# Designing a minibinder for an Enterococcus minor capsid protein

Target, the minor capsid protein from Enterococcus: MDFIHRLQEVASKADVPVIIHAIDQEESIRLSSQAGGRTEKTYMSGNKIKDLPFEFVYKTKSARADQVMAQLAEIIEDTQDIPSEDGSYQFMGLTIANEPFFIGRDNQQFLYYRLVIQAKLYIIKRKQESE

Starting binder: DDIISMMLVVIRKKGRGYEYIPILDFYATEKGIKGEYADGVNLSKEAKEKISNLLKEYSKKLKEVLKDRKKTKELLEELKKELEKVVEKYYQ

Here is the predicted structure of the unmutated complex.
């Protein structure tokens, strides 16, 4: 399922590198899946509606960090569709689960900010998934 | 692969964001195209009859594609557009 990669592309509109499951030595945003996803509905087709949490962690020294995180949240709220490239899902929306907030500082004086979203996806069952 | 399927979804602007209303999970089977309504759909009897008739119509067309997965997917995309026309006036 390619949703995290499509979400990465959308989030990149914030003009800060977005890296899946990793953070750079410089200013960047880590995008990762968060635990606690759930299946909301299973249809007789075998397809499911799932509610999946994702985390953005913004690393920066910038005095404008709150503006960047607000821009990221706005990009997400304004997005009507995040279509799959491989047909593995249909996008059914995004919500901000937690507003951006400061979570810490490292030894190099980078500041870290966190934003959590919930994605609702119609997941299409595929035989290729068993491979 | 056993099932080629789609979800008919109505999208409405809601405040700054969007509301996504699932309507119908529909899918190709050996016996035709079947549909399962999402929970709590608000459609008239007339609309449900039109939906049923579209599923029957496209079930006949499905027989013509001889289980070609690409053509079946294209047929379901076409059906989705027709179904959208039926439901759009109920969710404006």
């Amino acid at each position: 399922m390619d949703f995290i990669h499509r979400l990465q592309e959308v989030a990149s509109k914030a003009d800060v590198p977005v890296i899946i499951h990793a953070i750079d030595q410089e200013e960047s945003i880590r995008l990762s899946s968060q635990a606690g996803g759930r299946t909301e509905k299973t249809y007789m087709s075998g397809n499911k509606i799932k509610d999946l949490p994702f985390e953005f962690v913004y690393k920066t020294k910038s005095a404008r960090a709150d503006q960047v995180m607000a821009q990221l949240a706005e990009i997400i709220e304004d997005t009507q569709d995040i279509p799959s490239e491989d047909g593995s899902y249909q996008f059914m929306g995004l919500t901000i689960a937690n507003e951006p907030f400061f979570i810490g500082r490292d030894n190099q004086q980078f500041l870290y900010y966190r934003l959590v979203i919930q994605a609702k996806l119609y997941i299409i069952k595929r035989k290729q998934e068993s491979e | 692969d056993d099932i080629i399927s789609m979800m008919l979804v109505v999208i409405r602007k809601k405040g700054r964001g969007y509301e996504y209303i699932p309507i119908l999970d529909f899918y190709a089977t050996e016996k035709g195209i079947k549909g399962e309504y999402a929970d709590g759909v608000n459609l008239s009897k007339e609309a449900k009859e039109k939906i049923s008739n579209l599923l029957k119509e496209y079930s006949k067309k499905l027989k013509e594609v001889l289980k070609d997965r690409k053509k079946t997917k294209e047929l379901l995309e076409e059906l989705k557009k027709e179904l959208e026309k039926v439901v759009e006036k109920y969710y404006q």

All structures and binding outcomes here are computer predictions, not measurements.

## The binder's N-terminal end

What does S5G+L66I do to the starting design?

It is predicted to improve binding, and both substitutions are carried forward. Ser5, in the binder's first strand, hydrogen-bonds to target Asn47, whereas glycine only grazes target Asn47, Tyr122 and Ile124. Binder loop position 66 makes no lasting contact with either side chain. Glycine may let the strand sit closer, but the contacts do not explain the gain.

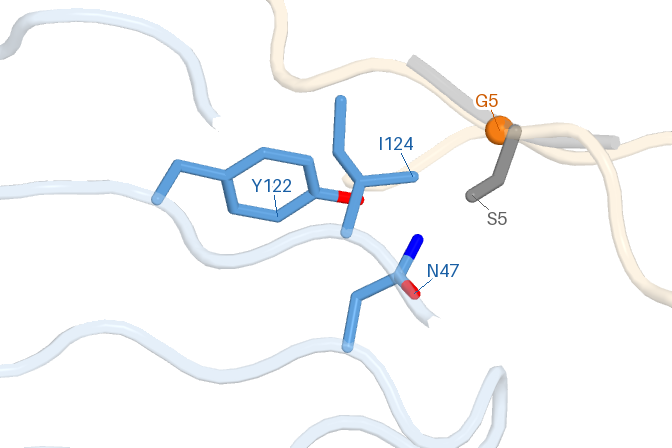
S5G near target Asn47, Tyr122 and Ile124, with the old side chain gray, the new residue orange and target residues blue. These views use one predicted model apiece and draw its polar contacts as dashes; the text counts only contacts that most of the models share.

Does D1N, at the tip of the chain, matter?

It is predicted to be neutral and is not kept. Binder Asp1 only brushes target Lys127, while the uncharged asparagine packs against it, apparently to little effect.

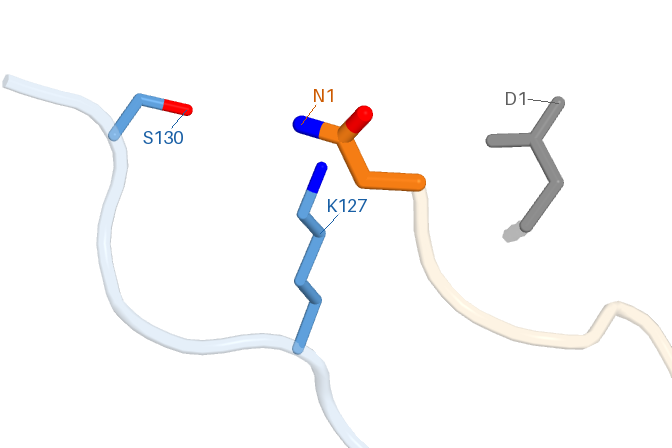
D1N near target Lys127 and Ser130, with the old binder overlaid on the new pose.

## The sheet face and adjoining loop

How does P22W+R69I compare with the best design so far?

It comes out far behind in the prediction. Pro22, in the binder's second strand, rests on target Ile49 and Met92; tryptophan also reaches target Glu40 and Lys120. In the binder's second helix, Ile69 loses arginine's faint contact with target Lys127. The large indole may fit poorly where compact proline sits, though neither substitution is tested alone.

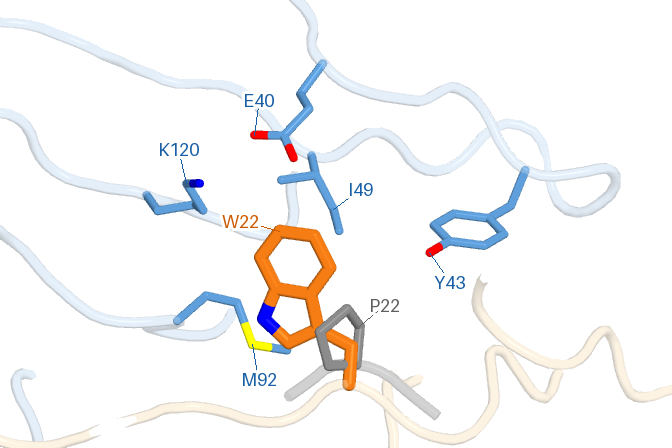
P22W with target Glu40, Tyr43, Ile49, Met92 and Lys120.

What follows from Y27L, further along the second strand?

Predicted affinity is much lower. Tyrosine and leucine both pack against target Ser45, and binder Met7 even gains contact with target Met92, so the contacts leave the drop unexplained. A flat aromatic ring may cover this target loop better than a branched chain.

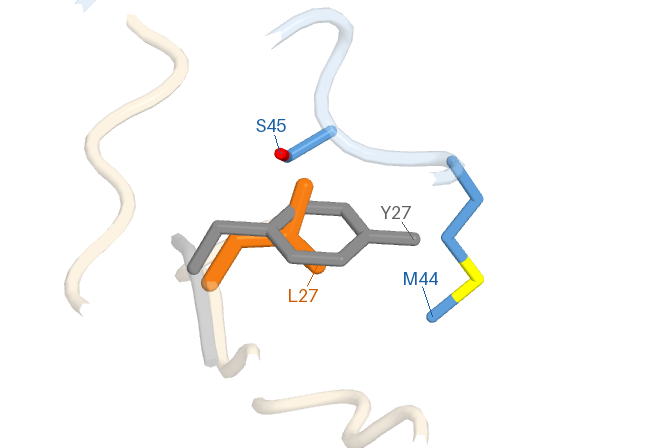
Y27L beside target Met44 and Ser45.

How does M7I+E36D fare in the first and third strands?

The pair is predicted to weaken binding. Binder Ile7 keeps methionine's contacts with target Tyr43, Tyr122 and Gln90 and adds Ile49 and Met92, which lose contact with binder Pro22 and Val9, respectively. Binder Asp36 keeps glutamate's hydrogen bond to the target Met44 backbone but no longer packs against Tyr43. Either the rearranged packing or the shorter acid could be responsible.

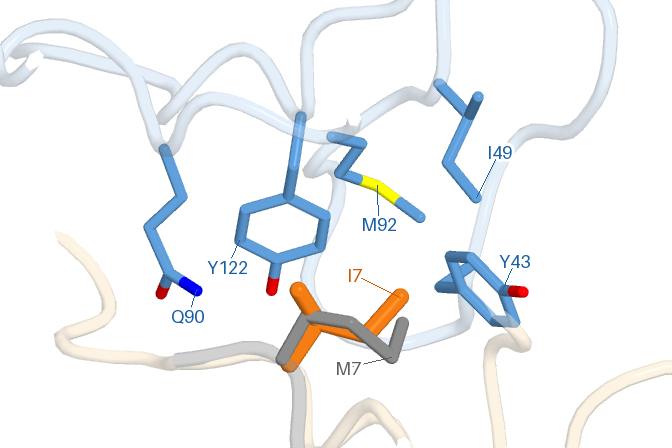
M7I among target Tyr43, Ile49, Gln90, Met92 and Tyr122.

What is the effect of I3Q in the N-terminal loop?

Predicted affinity is higher, and this variant becomes the best design so far. Binder Ile3 simply leans on target Ser45. Glutamine hydrogen-bonds to that residue's backbone, packs against target Asn47 and pairs its own backbone with that of target Lys125. Binder Met6 also gains a backbone hydrogen bond to target Tyr122. An amide probably suits this polar edge better than a hydrocarbon.

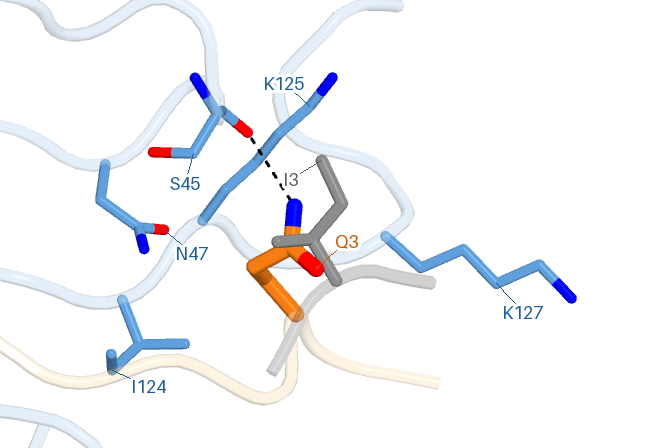
I3Q with target Ser45, Asn47, Ile124, Lys125 and Lys127.

## The binder's third strand

What happens with E36I?

It is predicted to impair binding severely. Isoleucine still touches target Met44 but cannot make glutamate's side-chain hydrogen bond to its backbone, and packing against target Tyr43 is lost. Binder Gln3 also loses its hydrogen bonds to target Ser45 and Lys125, suggesting that the disturbance spreads.

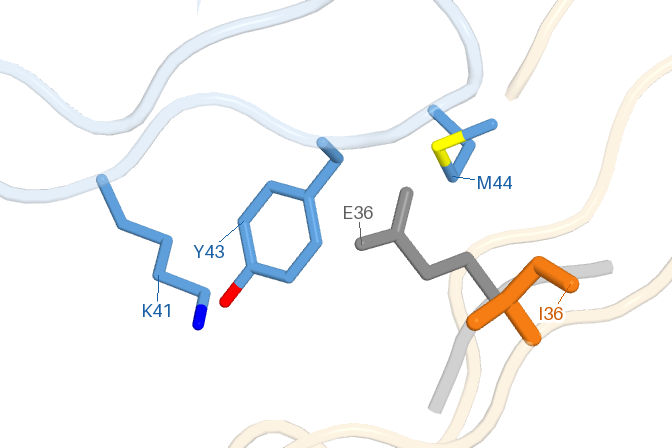
E36I beside target Lys41, Tyr43 and Met44.

And with the smaller side chain of E36V?

This variant comes out behind the best design so far in the prediction. Valine likewise touches target Met44 without the hydrogen bond or the Tyr43 packing. New hydrogen bonds from binder Gly5 and Asp25 to target Asn47 and Ser45, respectively, may explain why it costs less than isoleucine.

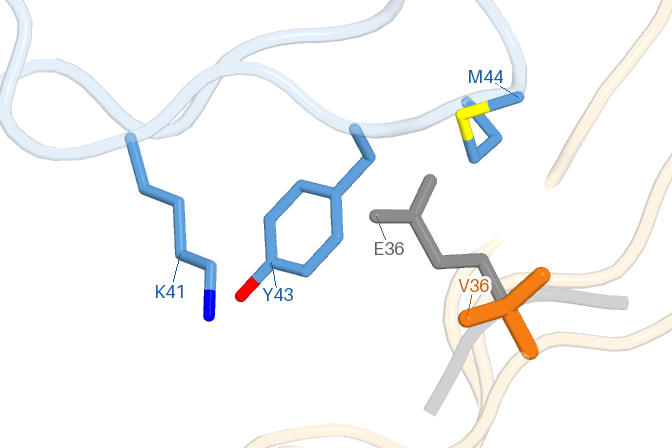
E36V beside target Lys41, Tyr43 and Met44.

Does removing a hydroxyl with Y37F make a difference?

Predicted affinity is essentially unchanged, and tyrosine stays. Either ring only skims target Tyr43, so the hydroxyl seems to contribute little to the interface.

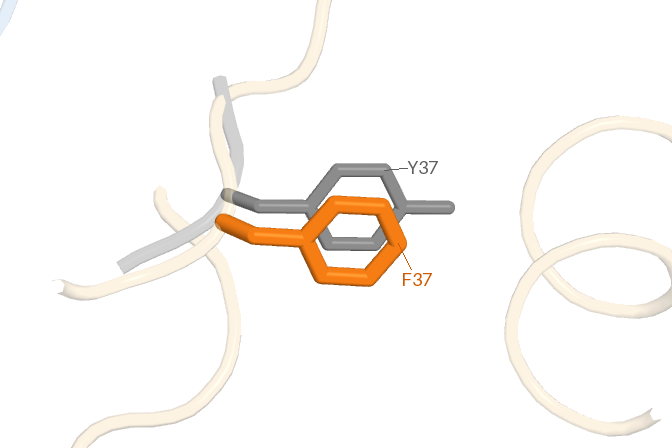
Y37F, with no target residue near enough to draw.

## The binder's second strand and its surroundings

What does a negative charge from P22D bring?

It is predicted to be strongly deleterious. Aspartate forms a salt bridge with target Lys120 and stays against target Met92, but loses proline's contact with Ile49. The bridge probably cannot repay the cost of stripping water from a charge beside this nonpolar patch.

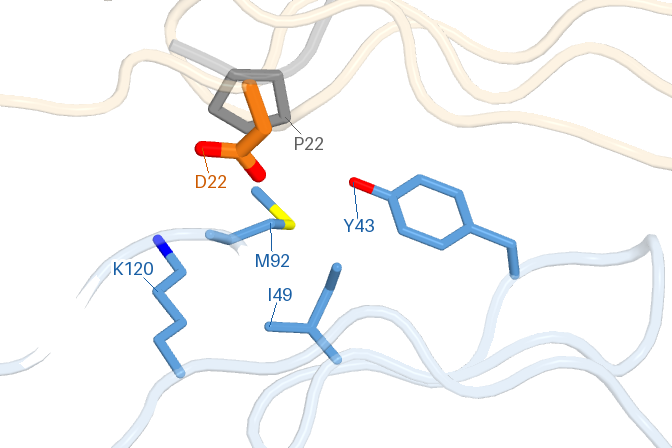
P22D with target Tyr43, Ile49, Met92 and Lys120.

How does the design respond to M6R+Y20W?

Predicted affinity is far lower. Beforehand, Met6 in the binder's first strand makes a backbone hydrogen bond to target Tyr122, while binder Tyr20 bonds to the target Gln80 backbone and lies across Phe91, Met92 and Gly93. The variant cannot be placed reliably on the target, so its contacts are unknown, and neither substitution can be singled out.

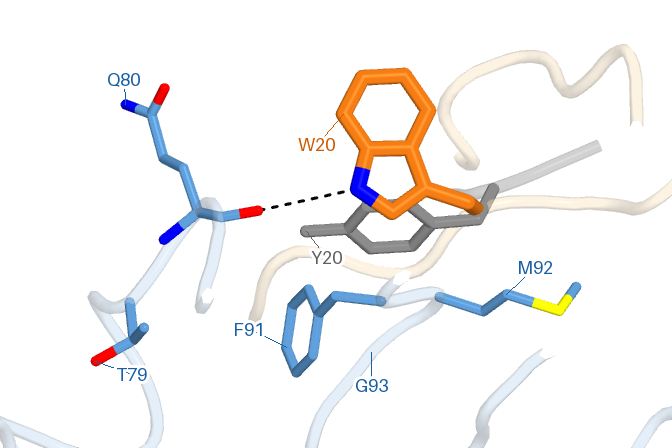
Y20W with target Thr79, Gln80, Phe91, Met92 and Gly93.

Where does Y18I+A38Y leave the design?

It comes out far behind in the prediction. Binder Ile18 retains tyrosine's contact with target Gln80. At binder loop position 38, alanine hardly reaches target Tyr43, whereas tyrosine hydrogen-bonds to target Glu40 and packs against it and Ile49. The binder shifts, losing backbone bonds to target Lys125 and Tyr122. The added bulk may displace it, though Y18I could contribute.

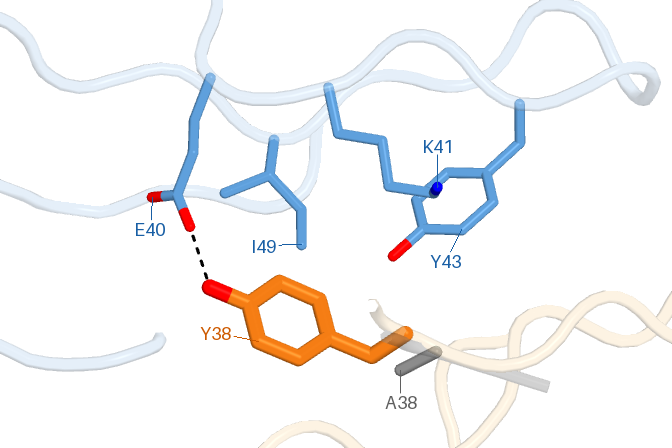
A38Y with target Glu40, Lys41, Tyr43 and Ile49.

What comes of D1E+Y20E?

The pair is predicted to weaken binding greatly. Binder residue 1 still only brushes target Lys127. Binder Glu20 packs against target Met92 and pairs backbones with it, but loses tyrosine's contacts with Gln80, Phe91 and Gly93 and sits near target Asp81. Lost aromatic packing and repulsion between the acids are plausible causes.

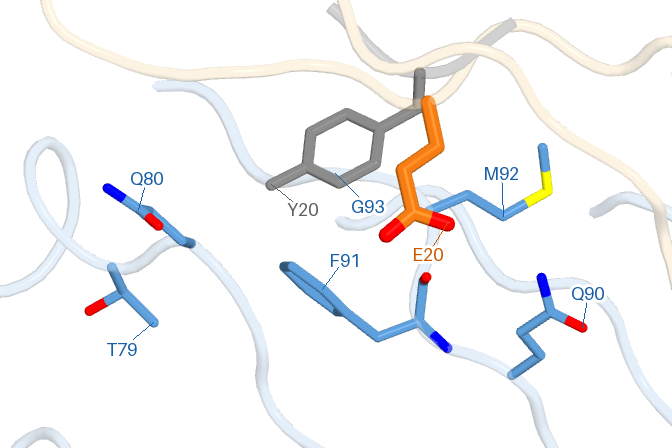
Y20E with target Thr79, Gln80, Gln90, Phe91, Met92 and Gly93.

## The binder's loops and the patch around target Tyr43

What does R16K+I66L change?

It comes out about level in the prediction and is not adopted. Arg16, in a binder loop, forms salt bridges with Glu74 and Asp78 on a target helix; lysine scarcely reaches Asp78. Binder position 66 again has no stable contact. Unless the substitutions offset each other, neither those bridges nor Ile66 adds much.

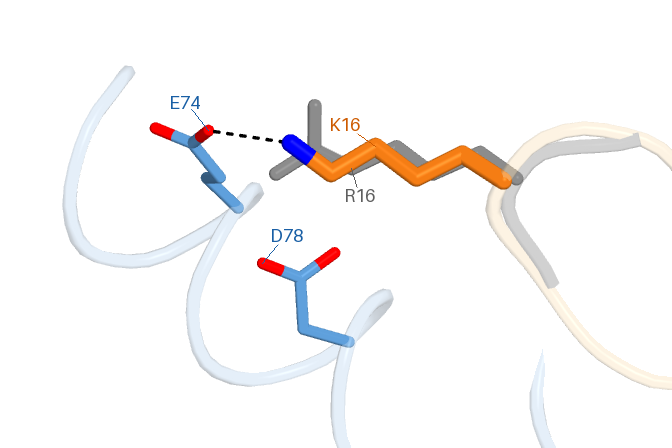
R16K facing target Glu74 and Asp78.

How does Q3L+M7Q perform?

It is predicted to impair binding. Binder Leu3 merely rests on target Ser45, giving up glutamine's hydrogen bonds. Binder Gln7 keeps methionine's contacts and adds a hydrogen bond to target Tyr43. The earlier I3Q result points toward the loss of Gln3, but a polar residue at position 7 may also carry a cost.

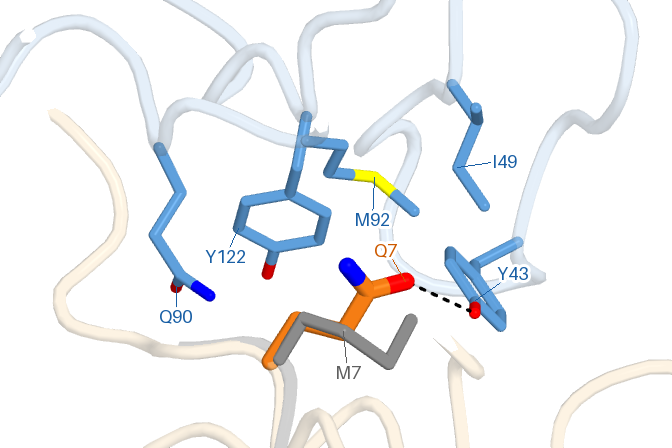
M7Q among target Tyr43, Ile49, Gln90, Met92 and Tyr122.

What about E36M, an unbranched substitution in the third strand?

Predicted affinity is lower. Methionine preserves packing against target Tyr43 and Met44 but lacks the hydrogen bond to the Met44 backbone. Taken with the aspartate, isoleucine and valine variants, this suggests that the position needs both reach and a polar tip.

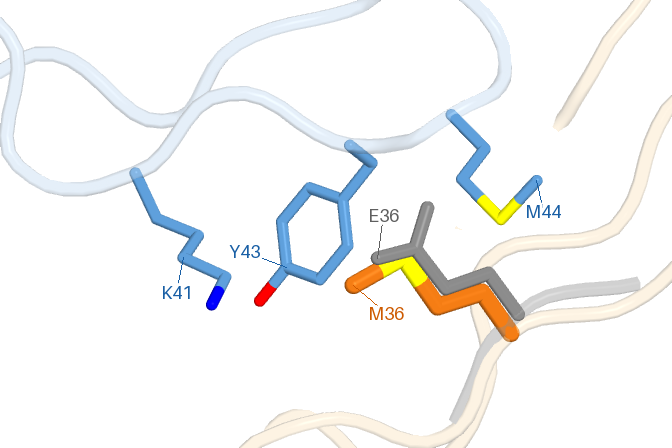
E36M beside target Lys41, Tyr43 and Met44.

What does D25N, exchanging acid for amide in the second strand, do?

It is predicted to be highly deleterious. Asparagine keeps aspartate's packing against target Tyr43 and Tyr122 and its hydrogen bonds to Ser45 and Tyr122, although binder Met6 loses its backbone bond to Tyr122. The local contacts do not explain so large a drop; the charged carboxylate may accept stronger hydrogen bonds.

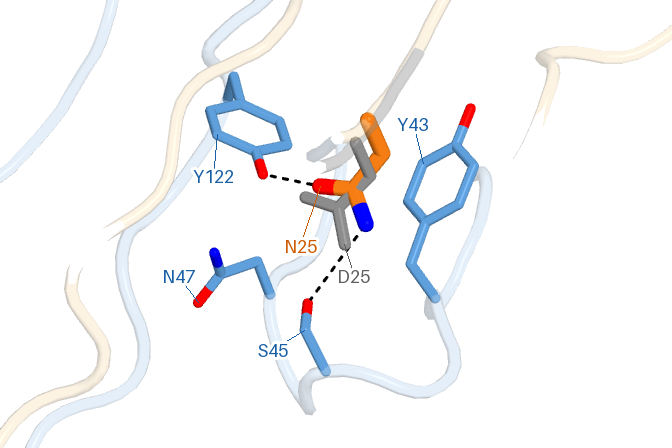
D25N with target Tyr43, Ser45, Asn47 and Tyr122.

## The whole interface

The best design overall carries I3Q+S5G+L66I. Its predicted affinity is much higher than the starting design's, and its interface is modelled with confidence.

Final binder: DDQIGMMLVVIRKKGRGYEYIPILDFYATEKGIKGEYADGVNLSKEAKEKISNLLKEYSKKLKEVIKDRKKTKELLEELKKELEKVVEKYYQ

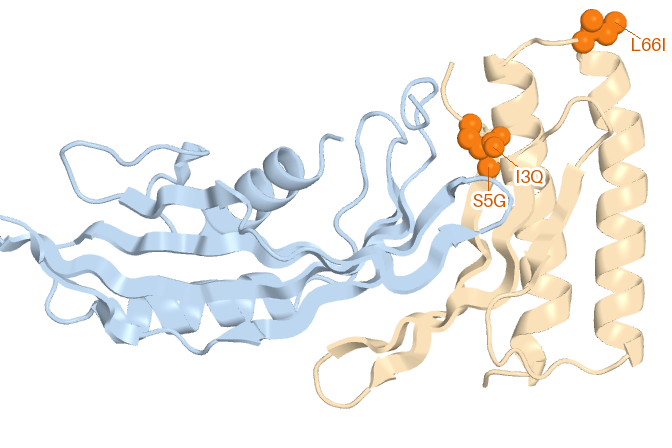
The final complex, with the target pale blue, the binder pale orange and side chains that differ from the start as orange spheres.

The predictions favor a binder sheet that combines close packing with hydrogen bonds to the target's backbone. Around target Tyr43, Met44, Ser45 and Tyr122, they favor a short acid at binder position 25, an aromatic ring at 27 and glutamate at 36, with methionine retained at 7. Around target Met92, they favor compact Pro22 and, judging from paired substitutions, Tyr20. Near the binder's N-terminus, they prefer a hydrogen-bonding glutamine at 3 and probably glycine at 5.

Binder positions 1, 16, 37 and 66 appear to tolerate conservative changes. The predictions argue against nonpolar residues at 36, an amide at 25, leucine at 27 and an acid at 22 and, less certainly, against an acid at 20 or added bulk at 20, 22 or 38.